# Variants of a helical minibinder against ribosomal protein uS2

The starting design was a 64-residue minibinder that laid its third helix across a patch of helices and strands on small ribosomal subunit protein uS2. All structures and binding outcomes described here were computed, not measured.

Target sequence: MPVEITVKELLEAGVHFGHERKRWNPKFARYIYAERNGIHIIDLQKTMEELERTFRFIEDLAMRGGTILFVGTKKQAQDIVRMEAERAGMPYVNQRWLGGMLTNFKTISQRVHRLEELEALFASPEIEERPKKEQVRLKHELERLQKYLSGFRLLKRLPDAIFVVDPTKEAIAVREARKLFIPVIALADTDSDPDLVDYIIPGNDDAIRSIQLILSRAVDLIIQARGGVVEPSPSYALVQEAEATETPEGESEVEA

Starting design: MKREPTKKEKKIIDKFAKLYEKDPDKFVKEFKKKLGKKDKFLQVEVVYYLYFKKGDEFLKKLLS

Structure prediction before any mutation:
Amino acid sequence: MPVEITVKELLEAGVHFGHERKRWNPKFARYIYAERNGIHIIDLQKTMEELERTFRFIEDLAMRGGTILFVGTKKQAQDIVRMEAERAGMPYVNQRWLGGMLTNFKTISQRVHRLEELEALFASPEIEERPKKEQVRLKHELERLQKYLSGFRLLKRLPDAIFVVDPTKEAIAVREARKLFIPVIALADTDSDPDLVDYIIPGNDDAIRSIQLILSRAVDLIIQARGGVVEPSPSYALVQEAEATETPEGESEVEA
Amino acid sequence: MKREPTKKEKKIIDKFAKLYEKDPDKFVKEFKKKLGKKDKFLQVEVVYYLYFKKGDEFLKKLLS
């Protein structure tokens, strides 16, 4: 394996913690080790086996110059998805999946053209010649398009694969990719249907540590496969910030 | 269901479980030294056996 994730690292990131047992998808059973305190525990042997298979696919795709669209709209994934996709030079969707981004790619790409038109307008003196009310309205349109399309705009054609954080959350993106026979890579938790994922990584998809570990190592692999030098990912700072706000002052450790 | 450990593997799991109960600090040293990255199956089996018997306190010790 050109990029390794150890058992210790998986445990430290909480990759093995699934959801409450009653939220599970029974099709996920083969990736569950057992239940503890009402929570399913994901079988890390299966996670490591699937990581090897999945990372081999990512490596092969990266060596061919393939494009992976990174998708993750849940709050704890949004910034990590953006930072890691940018680090890999890959497109992303982190704010909201717009229906048809893949299945109606031509129509959605027209919105990217509109974004580019507005950027050019605001970079020119011609914007100052418009009524002030129109300038405000156009600025709001520009900001909205930048918010939703900044990561998507890198796509000039359909991606060679998508990488999804939480395929249940991103069901529309998964459905569109499958309809178009685009391989689906996913960090998938116990509430997921693994049959909808072509290259699964069974693991916690709620904890920012778990998401950051998996995404940063996938991107390290992409960089390495393209002959680049892998450096420590800046996205770990997002984990540190999130954990500082998540555990208020005063030491509180939960024992189970 | 998961793969079952062999008779030799079960003895190793039991040996490490007894070591943890006797001397958790020594367990961490021996676990890292003897099981490291070379035998991921045994690593997970030992960890999960102890985690399900001892709970979160085991994980905190292992990861310290």
């Amino acid at each position: 394996m050109p990029v390794e994730i150890t058992v210790k690292e998986l445990l430290e990131a909480g990759v093995h913690f699934g959801h409450e047992r009653k939220r599970w998808n029974p099709k996920f059973a083969r990736y569950i080790y057992a239940e503890r305190n009402g929570i399913h525990i994901i079988d890390l042997q299966k996670t490591m086996e699937e990581l090897e298979r999945t990372f081999r696919f990512i490596e092969d795709l990266a060596m061919r110059g393939g494009t992976i669209l990174f998708v993750g709209t849940k709050k704890q994934a949004q910034d990590i998805v953006r930072m890691e996709a940018e680090r890999a030079g890959m497109p992303y969707v982190n704010q909201r999946w717009l229906g048809g981004m893949l299945t109606n790619f031509k129509t959605i790409s027209q919105r990217v053209h509109r974004l580019e038109e507005l950027e050019a307008l605001f970079a020119s003196p011609e914007i100052e010649e418009r009524p002030k009310k129109e300038q405000v309205r156009l600025k709001h349109e520009l900001e909205r398009l930048q918010k939703y399309l900044s990561g998507f705009r890198l796509l000039k054609r359909l991606p060679d694969a998508i990488f999804v954080v939480d395929p249940t959350k991103e069901a529309i993106a998964v459905r569109e990719a499958r309809k178009l026979f685009i391989p689906v890579i996913a960090l998938a938790d116990t509430d997921s249907d693994p049959d909808l994922v072509d290259y699964i990584i069974p693991g916690n998809d709620d904890a920012i540590r778990s998401i950051q570990l998996i995404l940063s190592r996938a991107v390290d692999l992409i960089i390495q496969a393209r002959g680049g030098v892998v450096e420590p990912s800046p996205s770990y700072a997002l984990v540190q910030e999130a954990e500082a706000t998540e555990t208020p002052e005063g030491e509180s450790e939960v024992e189970a | 269901m998961k793969r079952e450990p062999t008779k030799k593997e079960k003895k190793i799991i039991d040996k490490f479980a007894k070591l943890y109960e006797k001397d958790p600090d020594k367990f961490v040293k021996e676990f890292k030294k003897k099981l490291g990255k070379k035998d991921k199956f045994l690593q997970v089996e030992v960890v999960y056996y102890l985690y399900f018997k001892k709970g979160d306190e085991f994980l905190k010790k292992l990861l310290s």

Along that helix, Gln43, Val44 and Val47 covered the target's hydrophobic Val7, Leu11 and Leu44. Farther on, the binder's Tyr48, Tyr51 and Phe52 met the strands carrying target Tyr33, Arg36 and Ile41. The binder's N-terminal loop and fourth helix added flanking contacts. Each design below was a single binder mutation of the parent sequence, meaning the best design up to that point.

## Arginine in place of Lys2

With arginine in place of Lys2, the binder was expected to bind more tightly. The loop lysine had rested against target Tyr33. Arginine kept that contact and added a salt bridge to target Asp43, probably because its broad guanidinium group pairs well with a carboxylate. Although binder Lys37 left target Thr6, this became the parent sequence.

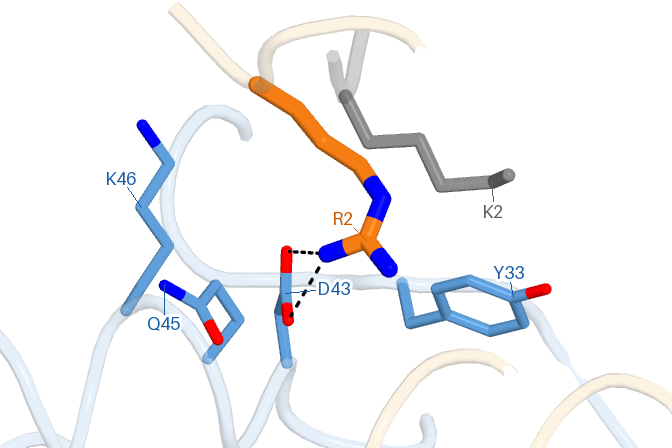
Arginine (orange) in place of Lys2 (gray), with target Tyr33, Asp43, Gln45 and Lys46 in blue. Here and below, any dashes link polar atoms that lie close in one sampled model; the text follows the consensus of the predictions, so the two can differ.

## Lysine in place of Leu62

The design carrying lysine in place of Leu62 fell far below the parent sequence in predicted binding. This fourth-helix leucine had only grazed target Lys8 and Leu11, yet the variant could not be placed reliably. A positive charge near target Lys8 may have been repelled, or the leucine may have supported the binder's fold.

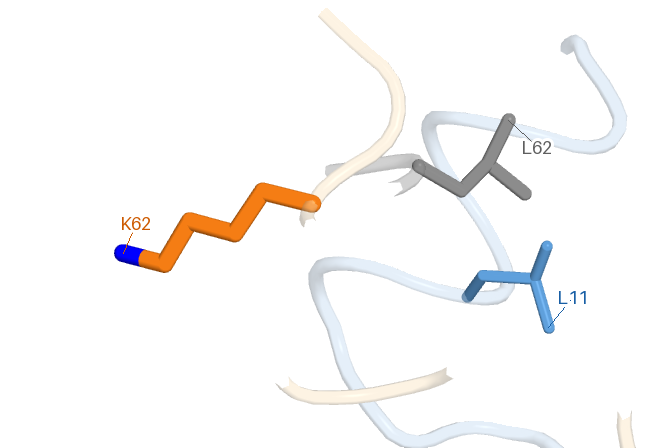
Lysine in place of Leu62, laid onto the parent's pose beside target Leu11.

## Phenylalanine in place of Val44

The computed outcome for phenylalanine in place of Val44, relative to the parent, was a loss. Valine had nestled among target Val7, Leu44 and Gln45, and with phenylalanine no dependable binding arrangement emerged. The ring was probably too large for that space.

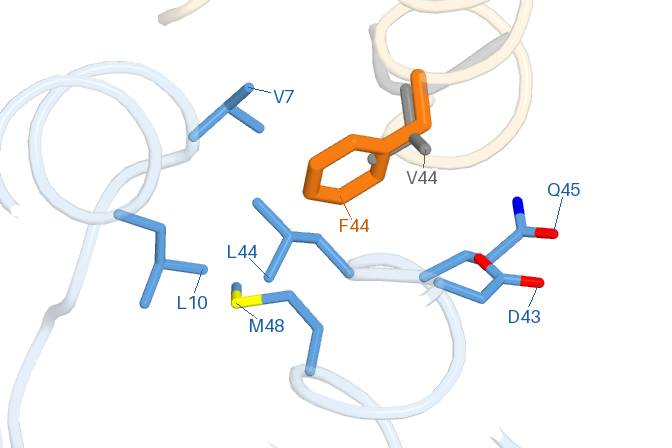
Phenylalanine in place of Val44, with target residues including Val7, Leu44 and Gln45.

## Tryptophan in place of Gln43

Tryptophan in place of Gln43 amounted to a predicted setback. Glutamine had leaned from the third helix onto target Val7, whereas tryptophan found no consistent partner. Binder Leu63 also lost the contact it made with target Lys8 in the parent, suggesting that the bulky indole shifted the binder.

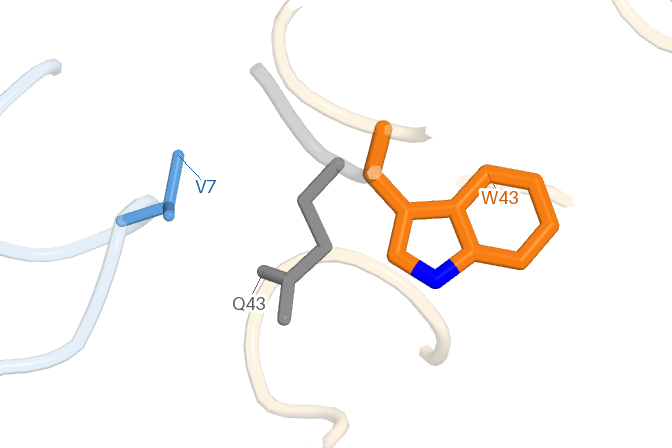
Tryptophan in place of Gln43, beside target Val7.

## Proline in place of Gln43

With proline in place of Gln43, binding was expected to weaken. The contact with target Val7 disappeared, while binder Val44 left target Gln45 and binder Leu63 left target Lys8. Proline lacks a backbone amide hydrogen and may have distorted the main binding helix.

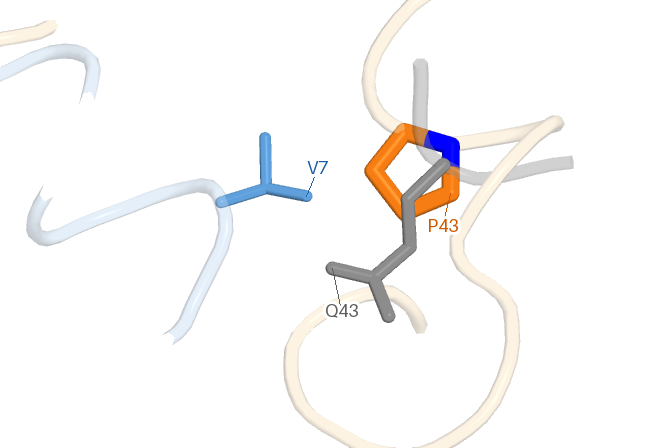
Proline in place of Gln43, beside target Val7.

## Phenylalanine in place of Gln43

The binder bearing phenylalanine in place of Gln43 underperformed the parent in modelled binding. The ring still reached target Val7, but neighboring binder Val44 lost touch with target Leu44. Fitting a larger hydrophobic group here apparently came at the expense of the packing next door.

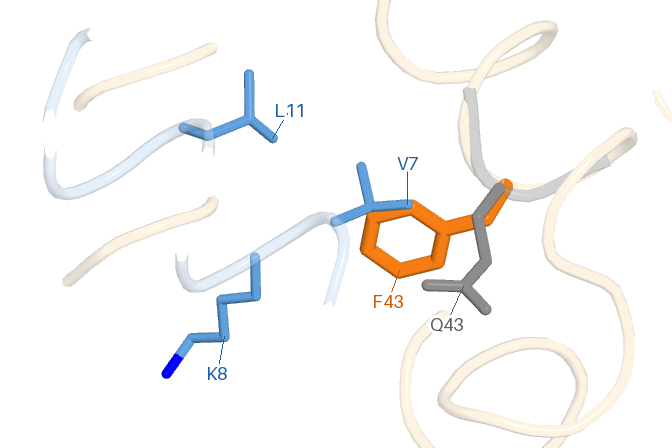
Phenylalanine in place of Gln43, with target Val7, Lys8 and Leu11.

## Proline in place of Gly55

Against the parent, the predicted result for proline in place of Gly55 was a large loss. This loop glycine had merely brushed target Arg36, so direct contact did not explain why the variant's placement became uncertain. The turn after the third helix may have needed backbone angles that proline cannot adopt.

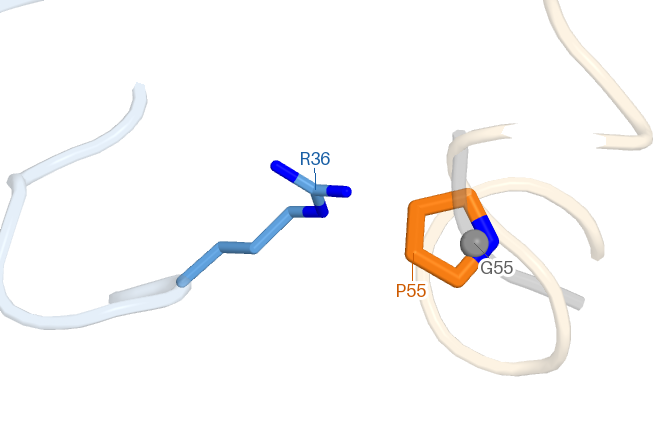
Proline in place of Gly55, near target Arg36.

## Arginine in place of Tyr48

Arginine in place of Tyr48 was a severe computed setback. In the parent, tyrosine lay against target Tyr33, Ile41 and Leu44 and hydrogen-bonded to the backbone of target Ile42 and Leu44. Arginine gave no convincing complex, plausibly because a flexible, charged chain was a poor substitute for a ring among hydrophobic neighbors.

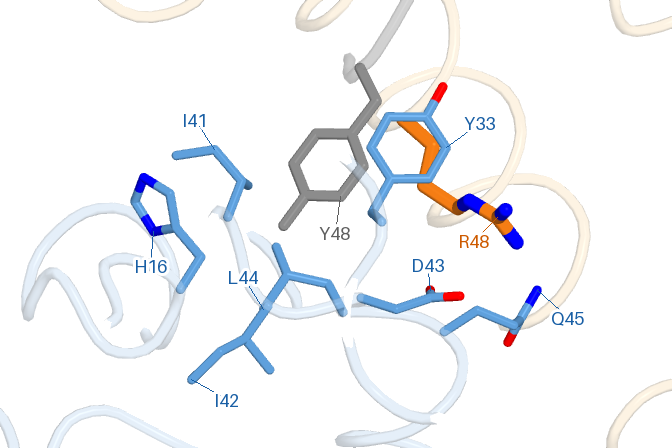
Arginine in place of Tyr48, with target residues including Tyr33, Ile41, Ile42 and Leu44.

## Tyrosine in place of Val44

With tyrosine in place of Val44, the binder was expected to bind far less tightly. Valine's fit against target Val7, Leu44 and Gln45 gave way to an unsettled interface. Tyrosine probably crowded the site as phenylalanine had, with the added cost of burying a hydroxyl.

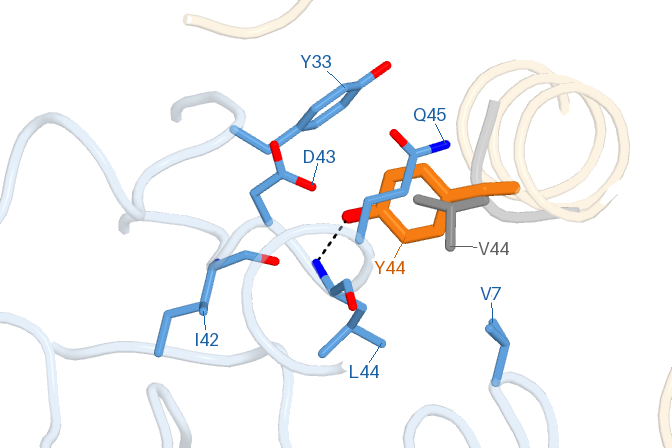
Tyrosine in place of Val44, with target residues including Val7, Tyr33, Leu44 and Gln45.

## Methionine in place of Val44

The design with methionine in place of Val44 trailed far behind the parent in predicted binding. It too lacked a well-defined position on the target. Since methionine is both hydrophobic and flexible, the site between target Val7 and Leu44 seemed to require valine's compact shape as well as its chemistry.

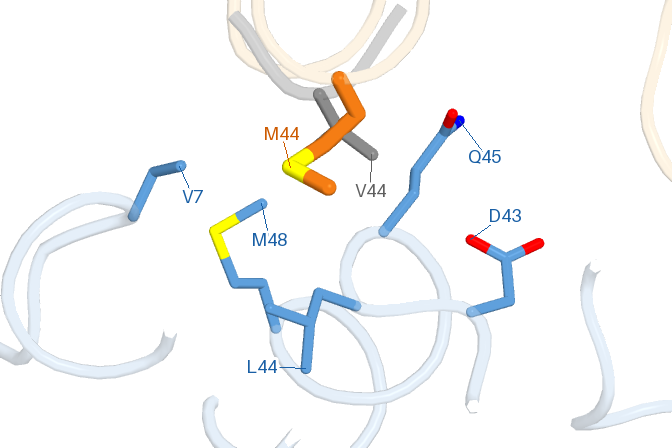
Methionine in place of Val44, with target Val7, Asp43, Leu44, Gln45 and Met48.

## Tryptophan in place of Tyr48

The modelled outcome for tryptophan in place of Tyr48 was a heavy loss relative to the parent. Keeping an aromatic side chain did not preserve a trustworthy binding mode. The wider indole has no hydroxyl, and likely could not reproduce tyrosine's combination of packing and hydrogen bonding to the target backbone.

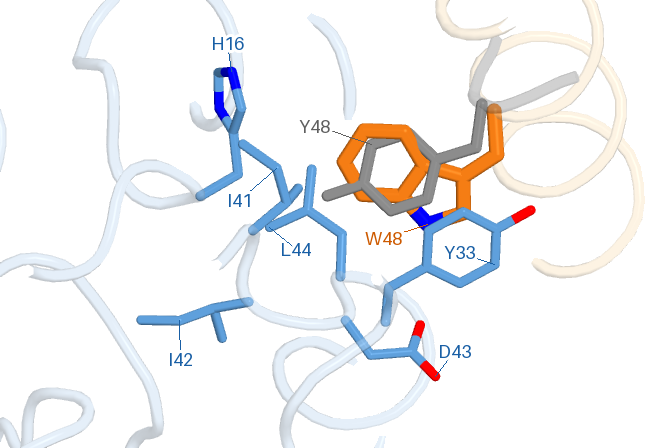
Tryptophan in place of Tyr48, with target residues including Tyr33, Ile41, Ile42 and Leu44.

## Threonine in place of Arg2

Threonine in place of Arg2 came out as a major predicted setback. Arginine had touched target Tyr33 and paired with target Asp43, and without it the binder's orientation was uncertain. Threonine is short and neutral, so it presumably lacked the reach and charge that both lysine and arginine had offered.

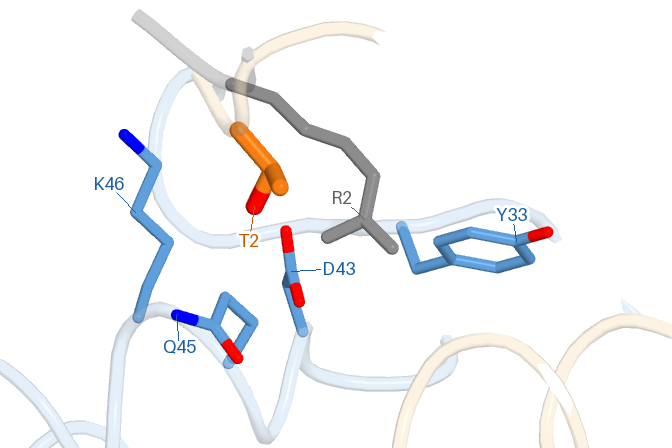
Threonine in place of Arg2, laid onto the parent's pose with target Tyr33, Asp43, Gln45 and Lys46.

## Aspartate in place of Lys32

With aspartate in place of Lys32, the binder was expected to bind much more tightly. The second-helix lysine had made no lasting contact with the target, whereas aspartate formed a salt bridge with target Lys8. Binder Leu62 also settled against that lysine and gained a backbone hydrogen bond to it. Reversing the charge probably turned a repulsion into an attraction and drew this flank closer. The design, carrying Arg2 and Asp32, became the parent sequence.

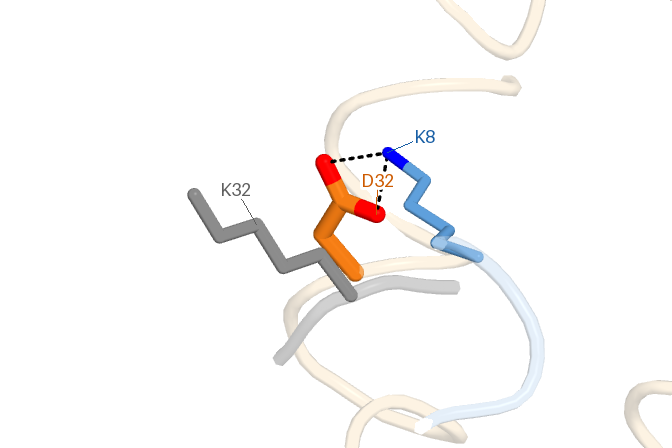
Aspartate in place of Lys32, beside target Lys8.

## Tryptophan in place of Tyr51

The binder carrying tryptophan in place of Tyr51 roughly matched the parent in predicted binding. Tyrosine, late in the third helix, had contacted target Arg36 and Ile41. Tryptophan kept both and reached target His16 and Phe17, but gave up a backbone hydrogen bond to Arg36. Meanwhile, binder Lys40 lost its salt bridge to target Glu4 and its contact with target Val7, and binder Phe41 lost its backbone hydrogen bond to target Gln45. The changes appeared to cancel, and tyrosine stayed.

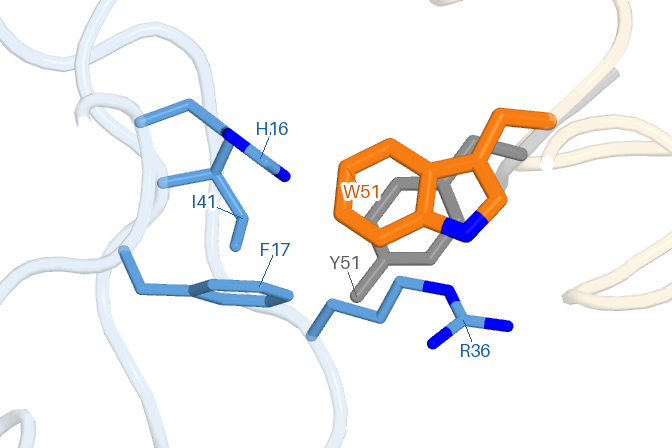
Tryptophan in place of Tyr51, with target His16, Phe17, Arg36 and Ile41.

## Aspartate in place of Tyr51

Compared with the parent, the computed result for aspartate in place of Tyr51 was a large loss. Aspartate kept the backbone hydrogen bond to target Arg36 and added a salt bridge there, and binder Glu45 gained a hydrogen bond to target Gln45. However, neither position 51 nor binder Tyr48 now covered target Ile41. The new polar contacts apparently could not replace that hydrophobic packing.

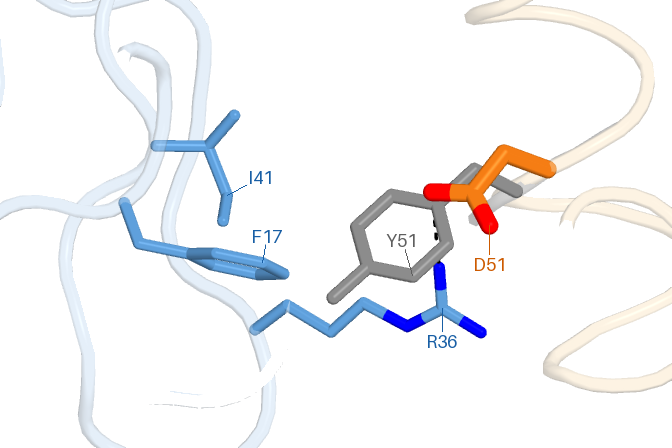
Aspartate in place of Tyr51, with target Phe17, Arg36 and Ile41.

## Valine in place of Lys40

Valine in place of Lys40 was a predicted improvement. Early in the third helix, lysine had formed a salt bridge with target Glu4 and touched target Val7 and Met48. Valine instead sat against target Gln45 and Met48, while binder Tyr48 lost its packing and backbone hydrogen bond with target Leu44. A compact nonpolar group may have suited the methionine's surroundings, though the contacts alone did not explain the gain. Val40 joined Arg2 and Asp32 in the parent sequence.

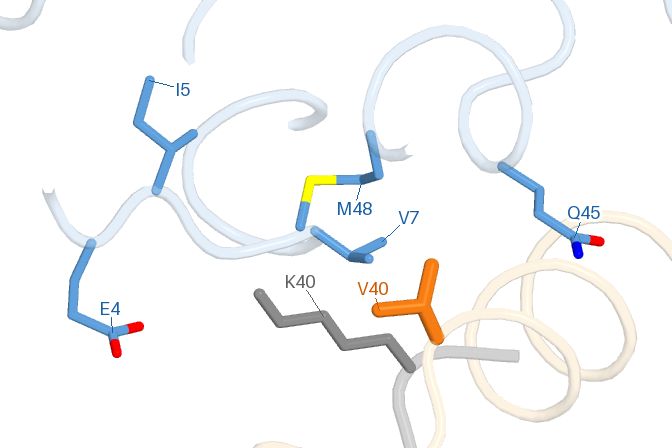
Valine in place of Lys40, with target Glu4, Ile5, Val7, Gln45 and Met48.

## Glutamine in place of Lys54

With glutamine in place of Lys54, the binder was expected to bind about as tightly as the parent. Lysine, at the end of the third helix, had only skimmed target Arg36, and glutamine made no persistent contact. Little seemed to depend on either side chain, and lysine was retained.

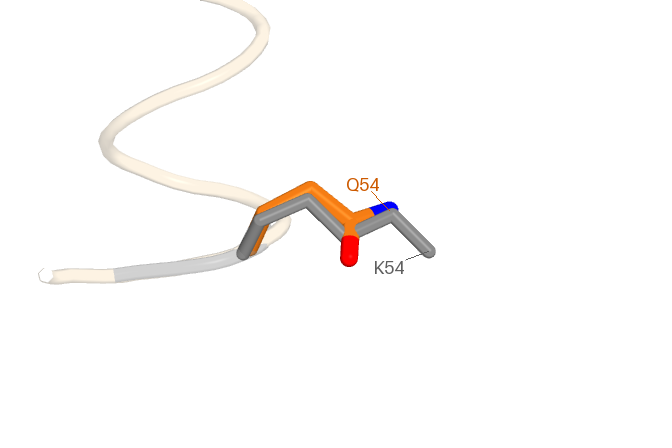
Glutamine in place of Lys54, with no target residue close enough to be drawn.

## Asparagine in place of Phe41

The design bearing asparagine in place of Phe41 fell short of the parent in modelled binding. Both residues met target Gln45 from the third helix, so no change of partner accounted for the difference. The smaller, polar asparagine may have buried less surface or supported the helix less well.

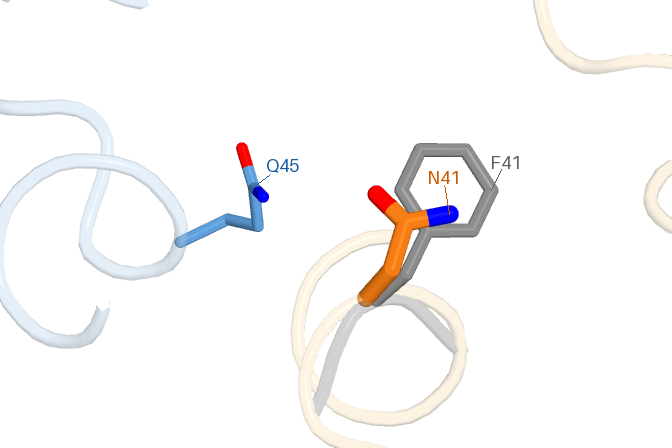
Asparagine in place of Phe41, beside target Gln45.

## Arg2, Asp32 and Val40 together

The best design overall combined arginine in place of Lys2, aspartate in place of Lys32 and valine in place of Lys40. It was predicted to bind far better than the starting design, and its interface was modelled with confidence.

Final design: MRREPTKKEKKIIDKFAKLYEKDPDKFVKEFDKKLGKKDVFLQVEVVYYLYFKKGDEFLKKLLS

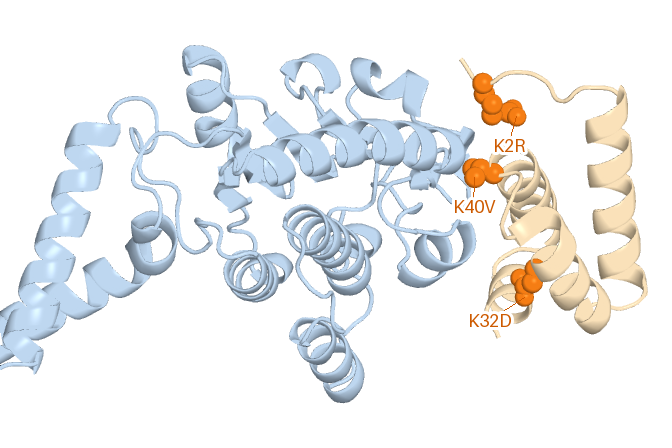
The final complex, with the target in pale blue, the binder in pale orange and the side chains that differ from the start as orange spheres.

## What the predictions favored against uS2

The binder's third helix carried the interface. The predictions favored a compact valine at position 44, against target Val7 and Leu44, and tyrosine at 48, where it combined ring packing with a hydrogen bond to the backbone of target Ile42. Position 51 accepted either tyrosine or tryptophan. Valine was preferred to lysine at 40, phenylalanine to asparagine at 41, and glutamine to every replacement tried at 43. Binder Val47, Phe52 and Leu63 supplied further hydrophobic contact but were never varied.

At the flanks, the predictions favored an acidic residue at binder position 32, facing target Lys8, and a long basic residue at position 2, near target Tyr33 and Asp43. Arginine did best there, although only its Tyr33 contact remained in the final model.

They argued against larger side chains at binder position 44, replacing Tyr48, proline at 43 or 55, lysine at 62, and trading the aromatic ring at 51 for a salt bridge.